The starting design was a minibinder of three helices, set against a largely helical surface of a PD-(D/E)XK nuclease superfamily protein from Lachnospiraceae.

Target sequence: MEQEAPTSKSVRFKWREHVTKTVSENGEALEKFCNALKDGNSEVVEQSLNNYLKRTISIRDTLVKKQMKENFYHGILLGILGFQQNWSVSSNKESGDGYSDILIETEDQETGIIIEIKYAETGNLEAVSEEALKQIEDRRYEEQLLEEGVEHILKYGIAFYKKKCKVMAVK

Starting binder sequence: MTVEELLDEVIKAAKKGDKKEVEKYFKKLMEKILEVAEKFDDEELYDLFEDLGGANFALMMSFDAKNQ

A model of the two together, with the target as the first chain:
């Protein structure tokens, strides 16, 4: 009689099946986004995210905790990257720490990409994106990628606030 | 509307290429999932909420490219 768990799985399966087919048939926009990310083109990455954020829910209206807000944006990025089959993507999403990072190795381990996401509680996107970049450096995330033989490291600090983001990159 | 009914509306709108209806019903879908997840403290629904955002991002990007 109760259908809470099966309903969630049914929704997830139905949605992913439909979206996977559509993306596989028309992958040009995904390719553009991933190429911008691989090339260090923070302006295109930022523009793509901002264009999408205008068309989704306002996170401030739906979530109150900072970590839950960051998880929303983290999910957006992990979800799109999941369609890039040639990349190795890992995430260190820890409960209680209030941060999300994404580590990427592109095909042939040519490029490593480190993304740190933060929610700008006061809306200061530029300062928070710079703080995210500094956190990447302070925590030395790149050591893992270098040990695997990655040749080039790109670092992205991304700050989110409501329906906007700021993307800063260090090559 | 239920979560399933809202999802059906999003898929229907996406098949028609109606970007504004996709945006409308996807927003309602996400709000409903979060509402239910918070009411029952349901971690599976929080995970669903997070999973749907990225797939919708990919869909909207693919939709825009197709209609150019």
């Amino acid at each position: 009689m109760e259908q809470e768990a099966p309903t969630s799985k049914s929704v997830r399966f139905k949605w992913r099946e439909h979206v996977t087919k559509t993306v596989s048939e028309n992958g040009e926009a995904l390719e553009k986004f991933c190429n911008a990310l691989k090339d260090g083109n923070s302006e295109v990455v930022e523009q793509s995210l901002n264009n999408y954020l205008k068309r989704t829910i306002s996170i401030r209206d739906t979530l109150v905790k900072k970590q839950m807000k960051e998880n929303f944006y983290h999910g957006i990025l992990l979800g799109i990257l999941g369609f890039q089959q040639n990349w190795s993507v890992s995430s260190n999403k820890e409960s209680g720490d209030g941060y999300s990072d994404i580590l990427i190795e592109t095909e042939d381990q040519e490029t490593g990409i480190i993304i740190e996401i933060k929610y700008a509680e006061t809306g200061n996107l530029e300062a928070v994106s710079e703080e995210a970049l500094k956190q990447i450096e302070d925590r030395r995330y790149e050591e893992q990628l270098l040990e695997e033989g990655v040749e080039h490291i790109l670092k992205y600090g991304i700050a989110f606030y409501k329906k906007k983001c700021k993307v800063m990159a260090v090559k | 509307m239920t979560v399933e009914e809202l999802l059906d509306e999003v898929i229907k709108a996406a098949k028609k290429g109606d970007k504004k209806e996709v945006e409308k019903y996807f927003k309602k879908l996400m709000e409903k999932i979060l509402e239910v997840a918070e009411k029952f403290d349901d971690e599976e629904l929080y995970d669903l909420f997070e999973d749907l955002g990225g797939a919708n991002f990919a869909l909207m990007m693919s939709f825009d490219a197709k209609n150019q």

All structures and binding outcomes here were computed, not measured. The binder's first helix lay along target Val11, Lys14, Trp15 and His18, and its second reached target Arg55, Ile57 and Leu63. The third made most of the contacts, placing Phe57 among target Phe33, Leu49, Tyr52, Ile76 and Ile80. Each variant was made from the running best, initially this design, and every swap refers to a binder residue.

## Variant 1

Leu34Lys replaced a leucine resting against target Thr62 and Leu63. The swap was predicted to be harmful and was dropped. The model could not place the binder reliably, so the cause was unclear, though a charge may have suited this spot poorly.

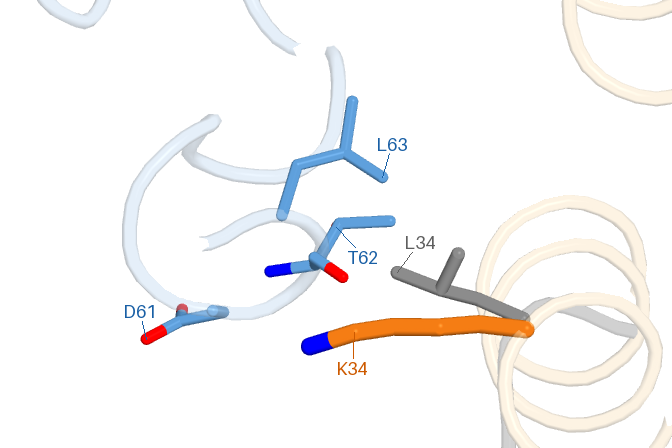
Leu34Lys with target Asp61, Thr62 and Leu63, showing the old side chain in gray, the new in orange and target residues in blue. Throughout, dashed lines are the polar contacts of just the one model drawn; the text goes by what most predictions agree on, which may be fewer bonds.

## Variant 2

Leu59Tyr changed a contact with target Trp15 and Thr22. It was predicted to be tolerated, but was not kept. The binder shifted, and the tyrosine retained only Thr22. Gains elsewhere, including a salt bridge from binder Asp51 to target Arg16, may have offset the losses.

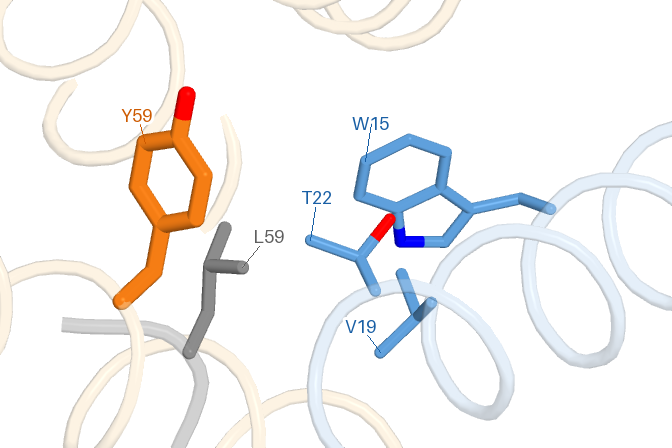
Leu59Tyr with target Trp15, Val19 and Thr22.

## Variant 3

Ala14Ser, Glu23Ile and Gly53His came together. Ala14 had grazed target His18, Glu23 had formed a salt bridge with target Arg55, and the Gly53 backbone had hydrogen-bonded to target Tyr52. Computed binding rose sharply, making this the running best.

Ser14 hydrogen-bonded to target His18, while Ile23 gave up the salt bridge. His53 kept the backbone bond, added hydrogen bonds to target Tyr52 and Asp61, and nestled against target Ile57, Phe72 and Ile76. Filling the space beside a glycine plausibly helped, but no swap was tested alone.

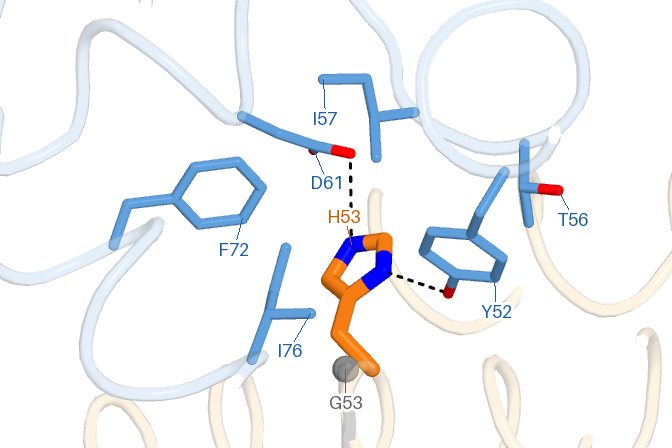
Gly53His with target Tyr52, Thr56, Ile57, Asp61, Phe72 and Ile76.

## Variant 4

Asp8Trp, Asn56Ser and Met60Lys altered a salt bridge to target Lys14, a contact with target Trp15 and Tyr52, and another with Tyr52, respectively. The set was predicted to be severely damaging and was discarded. No dependable arrangement of the complex emerged. Losing the ion pair, shrinking residue 56 or putting a positive charge near target Arg55 could each have contributed.

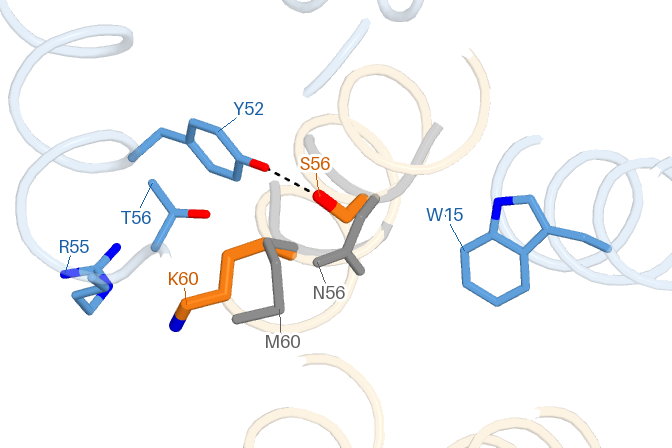
Asn56Ser and Met60Lys with target Trp15, Tyr52, Arg55 and Thr56.

## Variant 5

Leu34Lys was tried in the new background, where the leucine met target Arg60 and Val64. Computed binding went down, and the leucine stayed. The lysine hydrogen-bonded to the Arg60 backbone but lost the nonpolar contacts, and binder Glu38 lost its salt bridge to that arginine, probably a poor exchange.

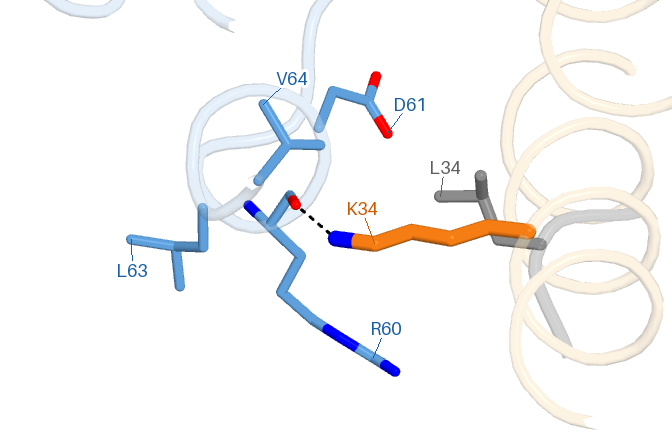
Leu34Lys with target Arg60, Asp61, Leu63 and Val64.

## Variant 6

Glu31Gly removed a side chain that only brushed target Arg60. The swap was predicted to be harmless, but was not adopted. Glycine remained just as marginal, suggesting that the glutamate had contributed little.

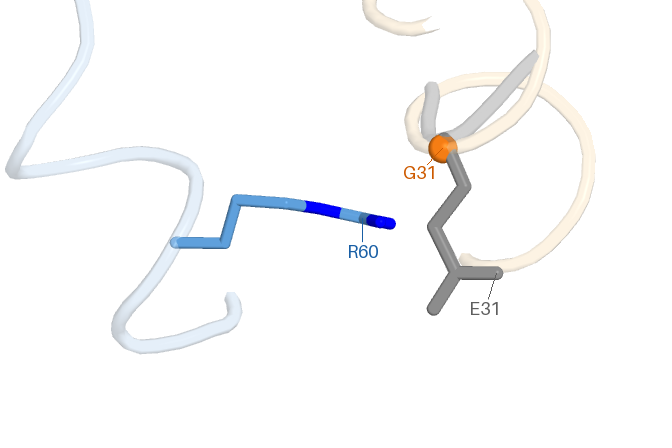
Glu31Gly with target Arg60.

## Variant 7

Val36Ser changed a residue in faint contact with target Glu4. By the model, binding was about as likely as before, and the running best stood. The serine found no lasting partner, consistent with a peripheral position.

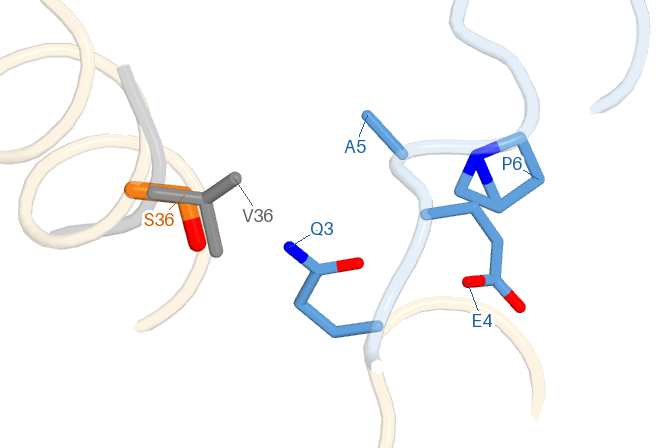
Val36Ser with target Gln3, Glu4, Ala5 and Pro6.

## Variant 8

Asn56Met replaced a polar residue lying against target Trp15 and Tyr52. It was predicted to be helpful and was carried forward. Methionine kept both contacts and reached target Thr56. Its flexible, nonpolar chain probably suited the aromatic rings better than an amide, which is costly to remove from water.

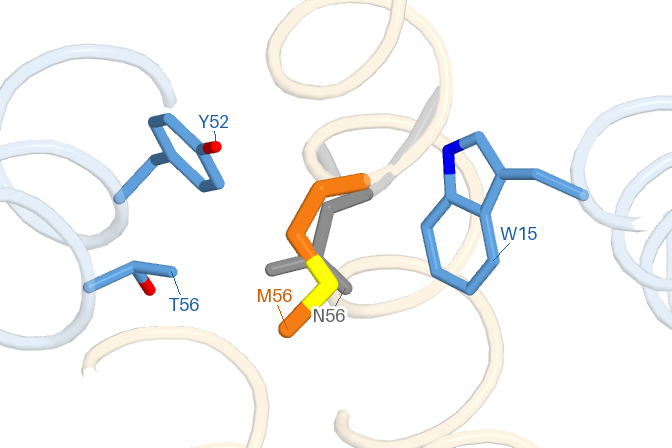
Asn56Met with target Trp15, Tyr52 and Thr56.

## Variant 9

Asp47Phe exchanged an acid at the fringe of target Arg12 for an aromatic ring. Computed binding held steady, and the swap was left behind. The ring also merely skimmed the arginine, apparently adding no useful surface.

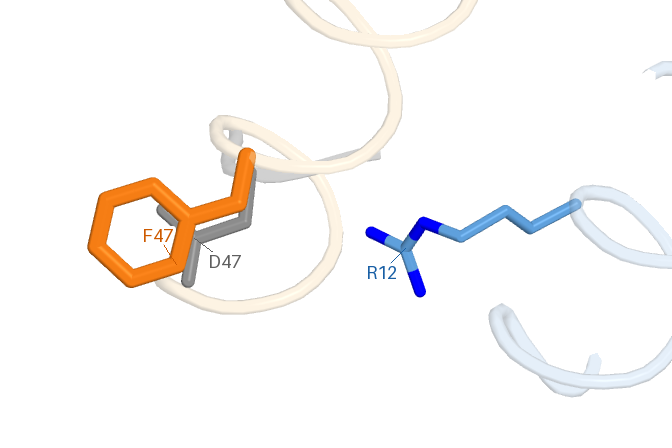
Asp47Phe with target Arg12.

## Variant 10

Phe57Trp enlarged the residue seated among target Phe33, Ser48, Leu49, Tyr52, Ile76 and Ile80. This was predicted to be tolerated, and phenylalanine was retained. Tryptophan kept those neighbours, reached target Leu77 and hydrogen-bonded to Ser48. The pocket seemed to accept either ring, and the extra contacts brought no evident advantage.

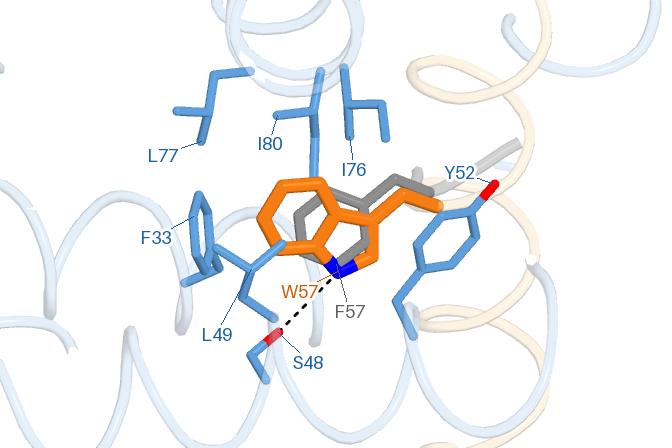
Phe57Trp with target Phe33, Ser48, Leu49, Tyr52, Ile76, Leu77 and Ile80.

## Variant 11

Leu34Glu put an acid where leucine touched target Arg60 and Val64. The model judged this variant less likely to bind, and it was set aside. The glutamate met target Leu63 but sat close to the similarly charged target Asp61, which lost its hydrogen bond to binder His53. Together with the lysine results, this suggested a preference for an uncharged side chain.

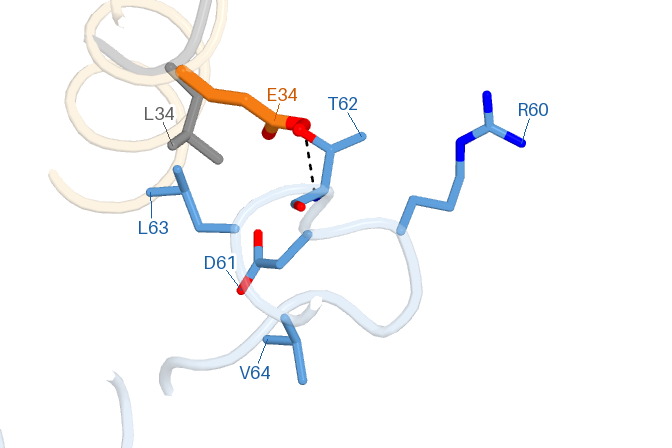
Leu34Glu with target Arg60, Asp61, Thr62, Leu63 and Val64.

## Variant 12

Lys19Asp reversed a positive charge lying close to target Arg55, itself positive. The swap was predicted to be damaging and was not kept. Aspartate made no stable contact, the binder shifted, and its first helix lost contacts with target Val11, Lys14 and Trp15. That disturbance may have outweighed any relief from repulsion.

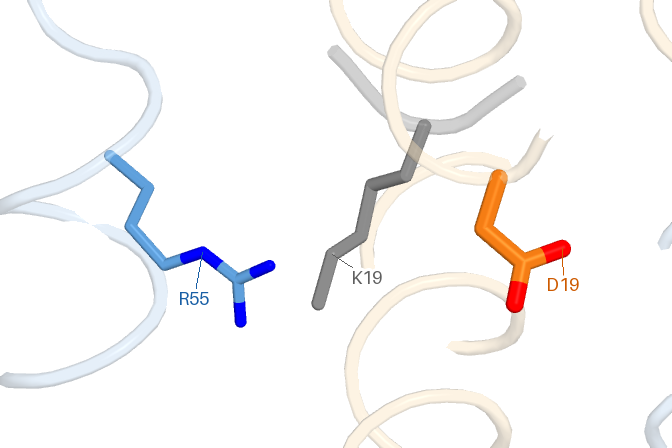
Lys19Asp with target Arg55.

## Variant 13

Val36Glu, Ala55Val and Met56Gln were combined. Val36 had lightly touched target Pro6, Ala55 had fitted against target Trp15, Val19 and Phe83, and Met56 had met target Trp15, Tyr52 and Thr56. Computed binding fell, leaving the running best in place.

Glu36 had no consistent partner, Val55 traded target Phe83 for Arg16, and Gln56 kept the methionine's neighbours. Crowding at 55 or renewed polarity at 56 might explain the decline, but the effects could not be separated.

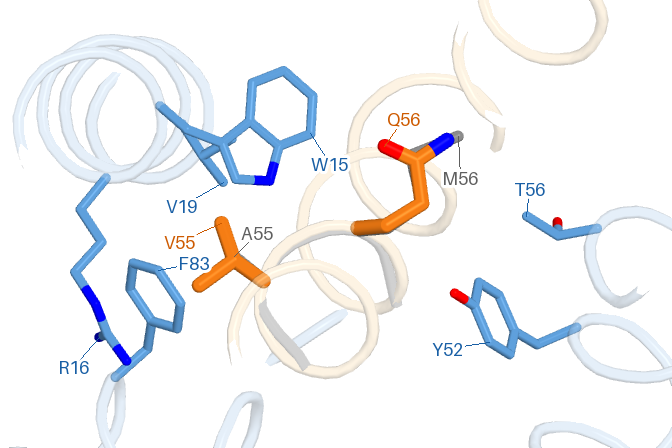
Ala55Val and Met56Gln with target Trp15, Arg16, Val19, Tyr52, Thr56 and Phe83.

## Variant 14

Asp41Trp, Ser62Val and Ala65Leu were made together. Asp41, in a loop, had no regular target partner, Ser62 had hydrogen-bonded to the backbone of target Asn26, and Ala65 had grazed target Asn26 and Ala29. The combination was predicted to be harmless and was not pursued.

Trp41 remained unengaged, Val62 lay against target Thr22, Val23 and Asn26, and Leu65 met target Glu28 and Ala29. The added packing may only have compensated for the lost hydrogen bond.

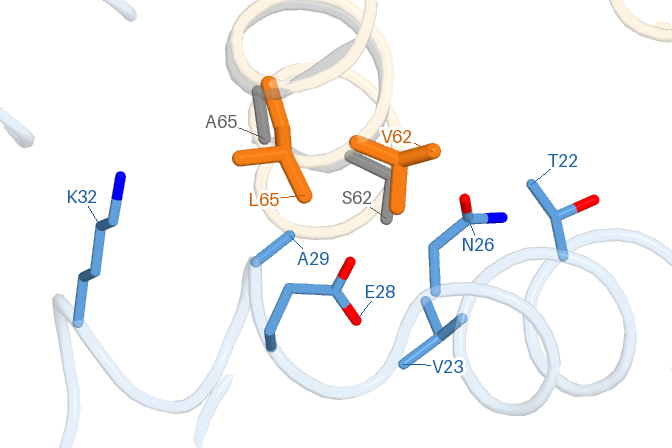
Ser62Val and Ala65Leu with target Thr22, Val23, Asn26, Glu28, Ala29 and Lys32.

## Variant 15

Ser62Tyr replaced the serine bonded to the backbone of target Asn26. Computed binding went up, and the variant became the running best. Tyrosine covered target Thr22, Val23 and Asn26, as valine had, and also hydrogen-bonded to target Glu25. A broad ring with a polar tip probably suited this mixed surface.

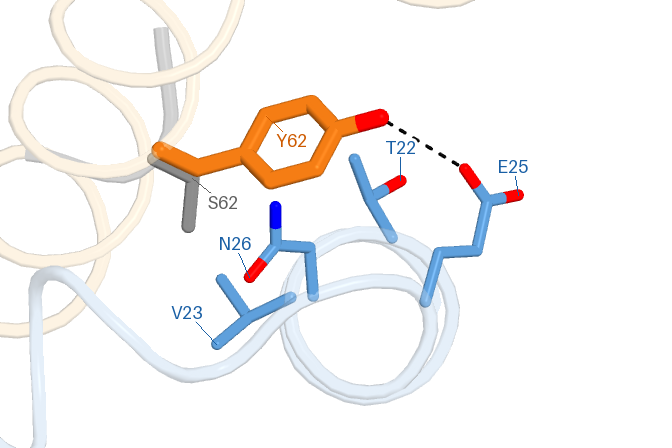
Ser62Tyr with target Thr22, Val23, Glu25 and Asn26.

## Variant 16

Met56Glu introduced a charge where methionine touched target Trp15, Tyr52 and Thr56. By the model, the result was far less likely to bind, so methionine stayed. Glutamate kept Tyr52 and Thr56 but lost Trp15. Burying an acid without a countercharge was the likely cost.

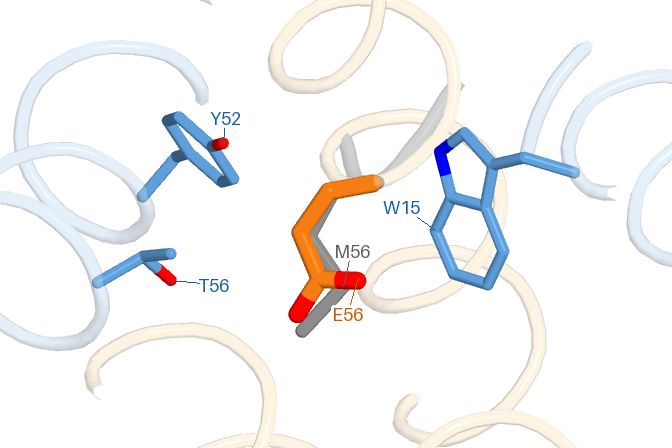
Met56Glu with target Trp15, Tyr52 and Thr56.

## Variant 17

Val3Ile lengthened a side chain resting on target Val11. Computed binding was essentially unchanged, and valine was kept. Isoleucine made the same contact, so its extra carbon apparently added little.

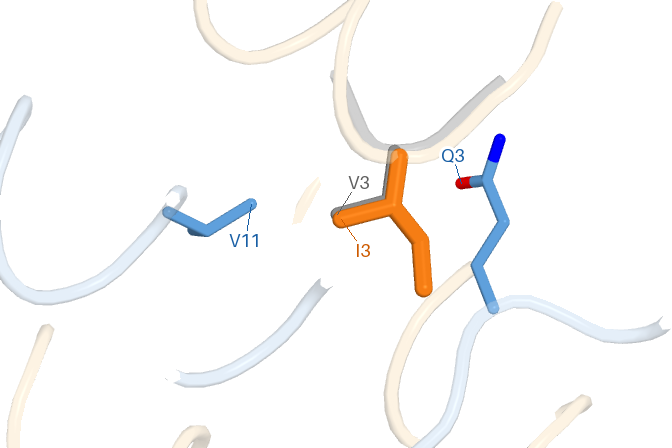
Val3Ile with target Gln3 and Val11.

## Variant 18

Leu48Phe enlarged a residue fitted against target Ser8, Val11 and Arg12. The swap was predicted to be highly damaging and was discarded. The ring left Ser8 and reached target Trp15, which lost its contact with binder Phe26. The bulkier group may have disrupted the packing around that tryptophan.

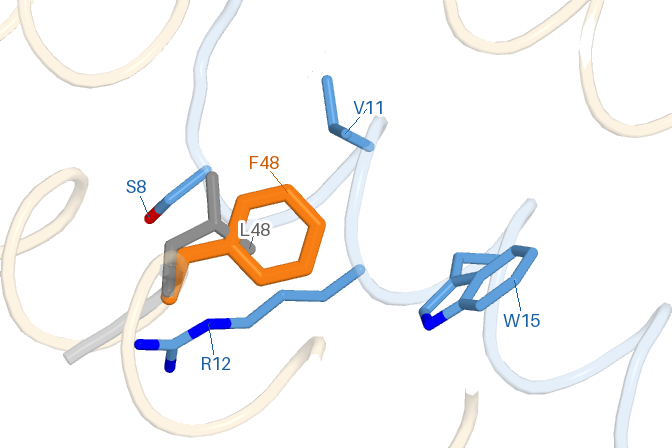
Leu48Phe with target Ser8, Val11, Arg12 and Trp15.

## The final design and the target's preferences

The best design overall was variant 15, carrying Ala14Ser, Glu23Ile, Gly53His, Asn56Met and Ser62Tyr. Its predicted binding was far better than that of the start, and its interface was modelled with confidence.

Final binder sequence: MTVEELLDEVIKASKKGDKKEVIKYFKKLMEKILEVAEKFDDEELYDLFEDLHGAMFALMMYFDAKNQ

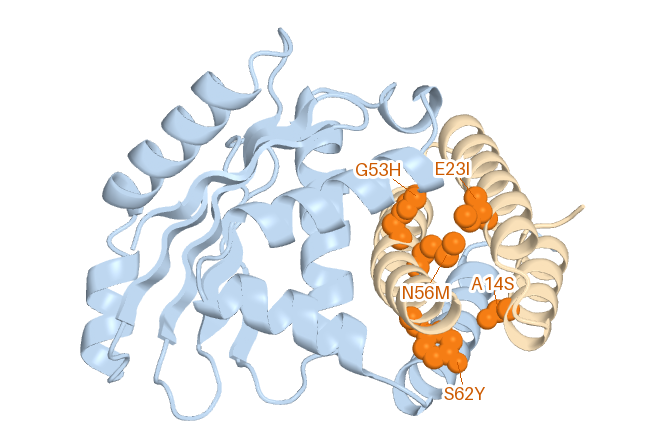
The final complex, with the target in pale blue, the binder in pale orange and side chains differing from the start as orange spheres.

The predictions favored a nonpolar core centred on the binder's third helix. Either phenylalanine or tryptophan at 57 filled the pocket by target Phe33 and Ile80, and methionine was the best residue tried at 56, against target Trp15 and Tyr52. Leucine was preferred at 48 and 34, and tyrosine at 62, where it combined packing with a hydrogen bond to target Glu25. His53 and Ser14 supplied further hydrogen bonds, although their benefit was predicted only jointly with Ile23. Binder Asp8, Asp51 and Asp64 paired with target Lys14, Arg12 and Arg55, respectively, but were never tested individually.

The predictions argued against an acid at binder position 56, either charge at 34, a bulky ring at 48 and aspartate in place of Lys19. Single swaps at peripheral positions 3, 31, 36 and 47 made little computed difference.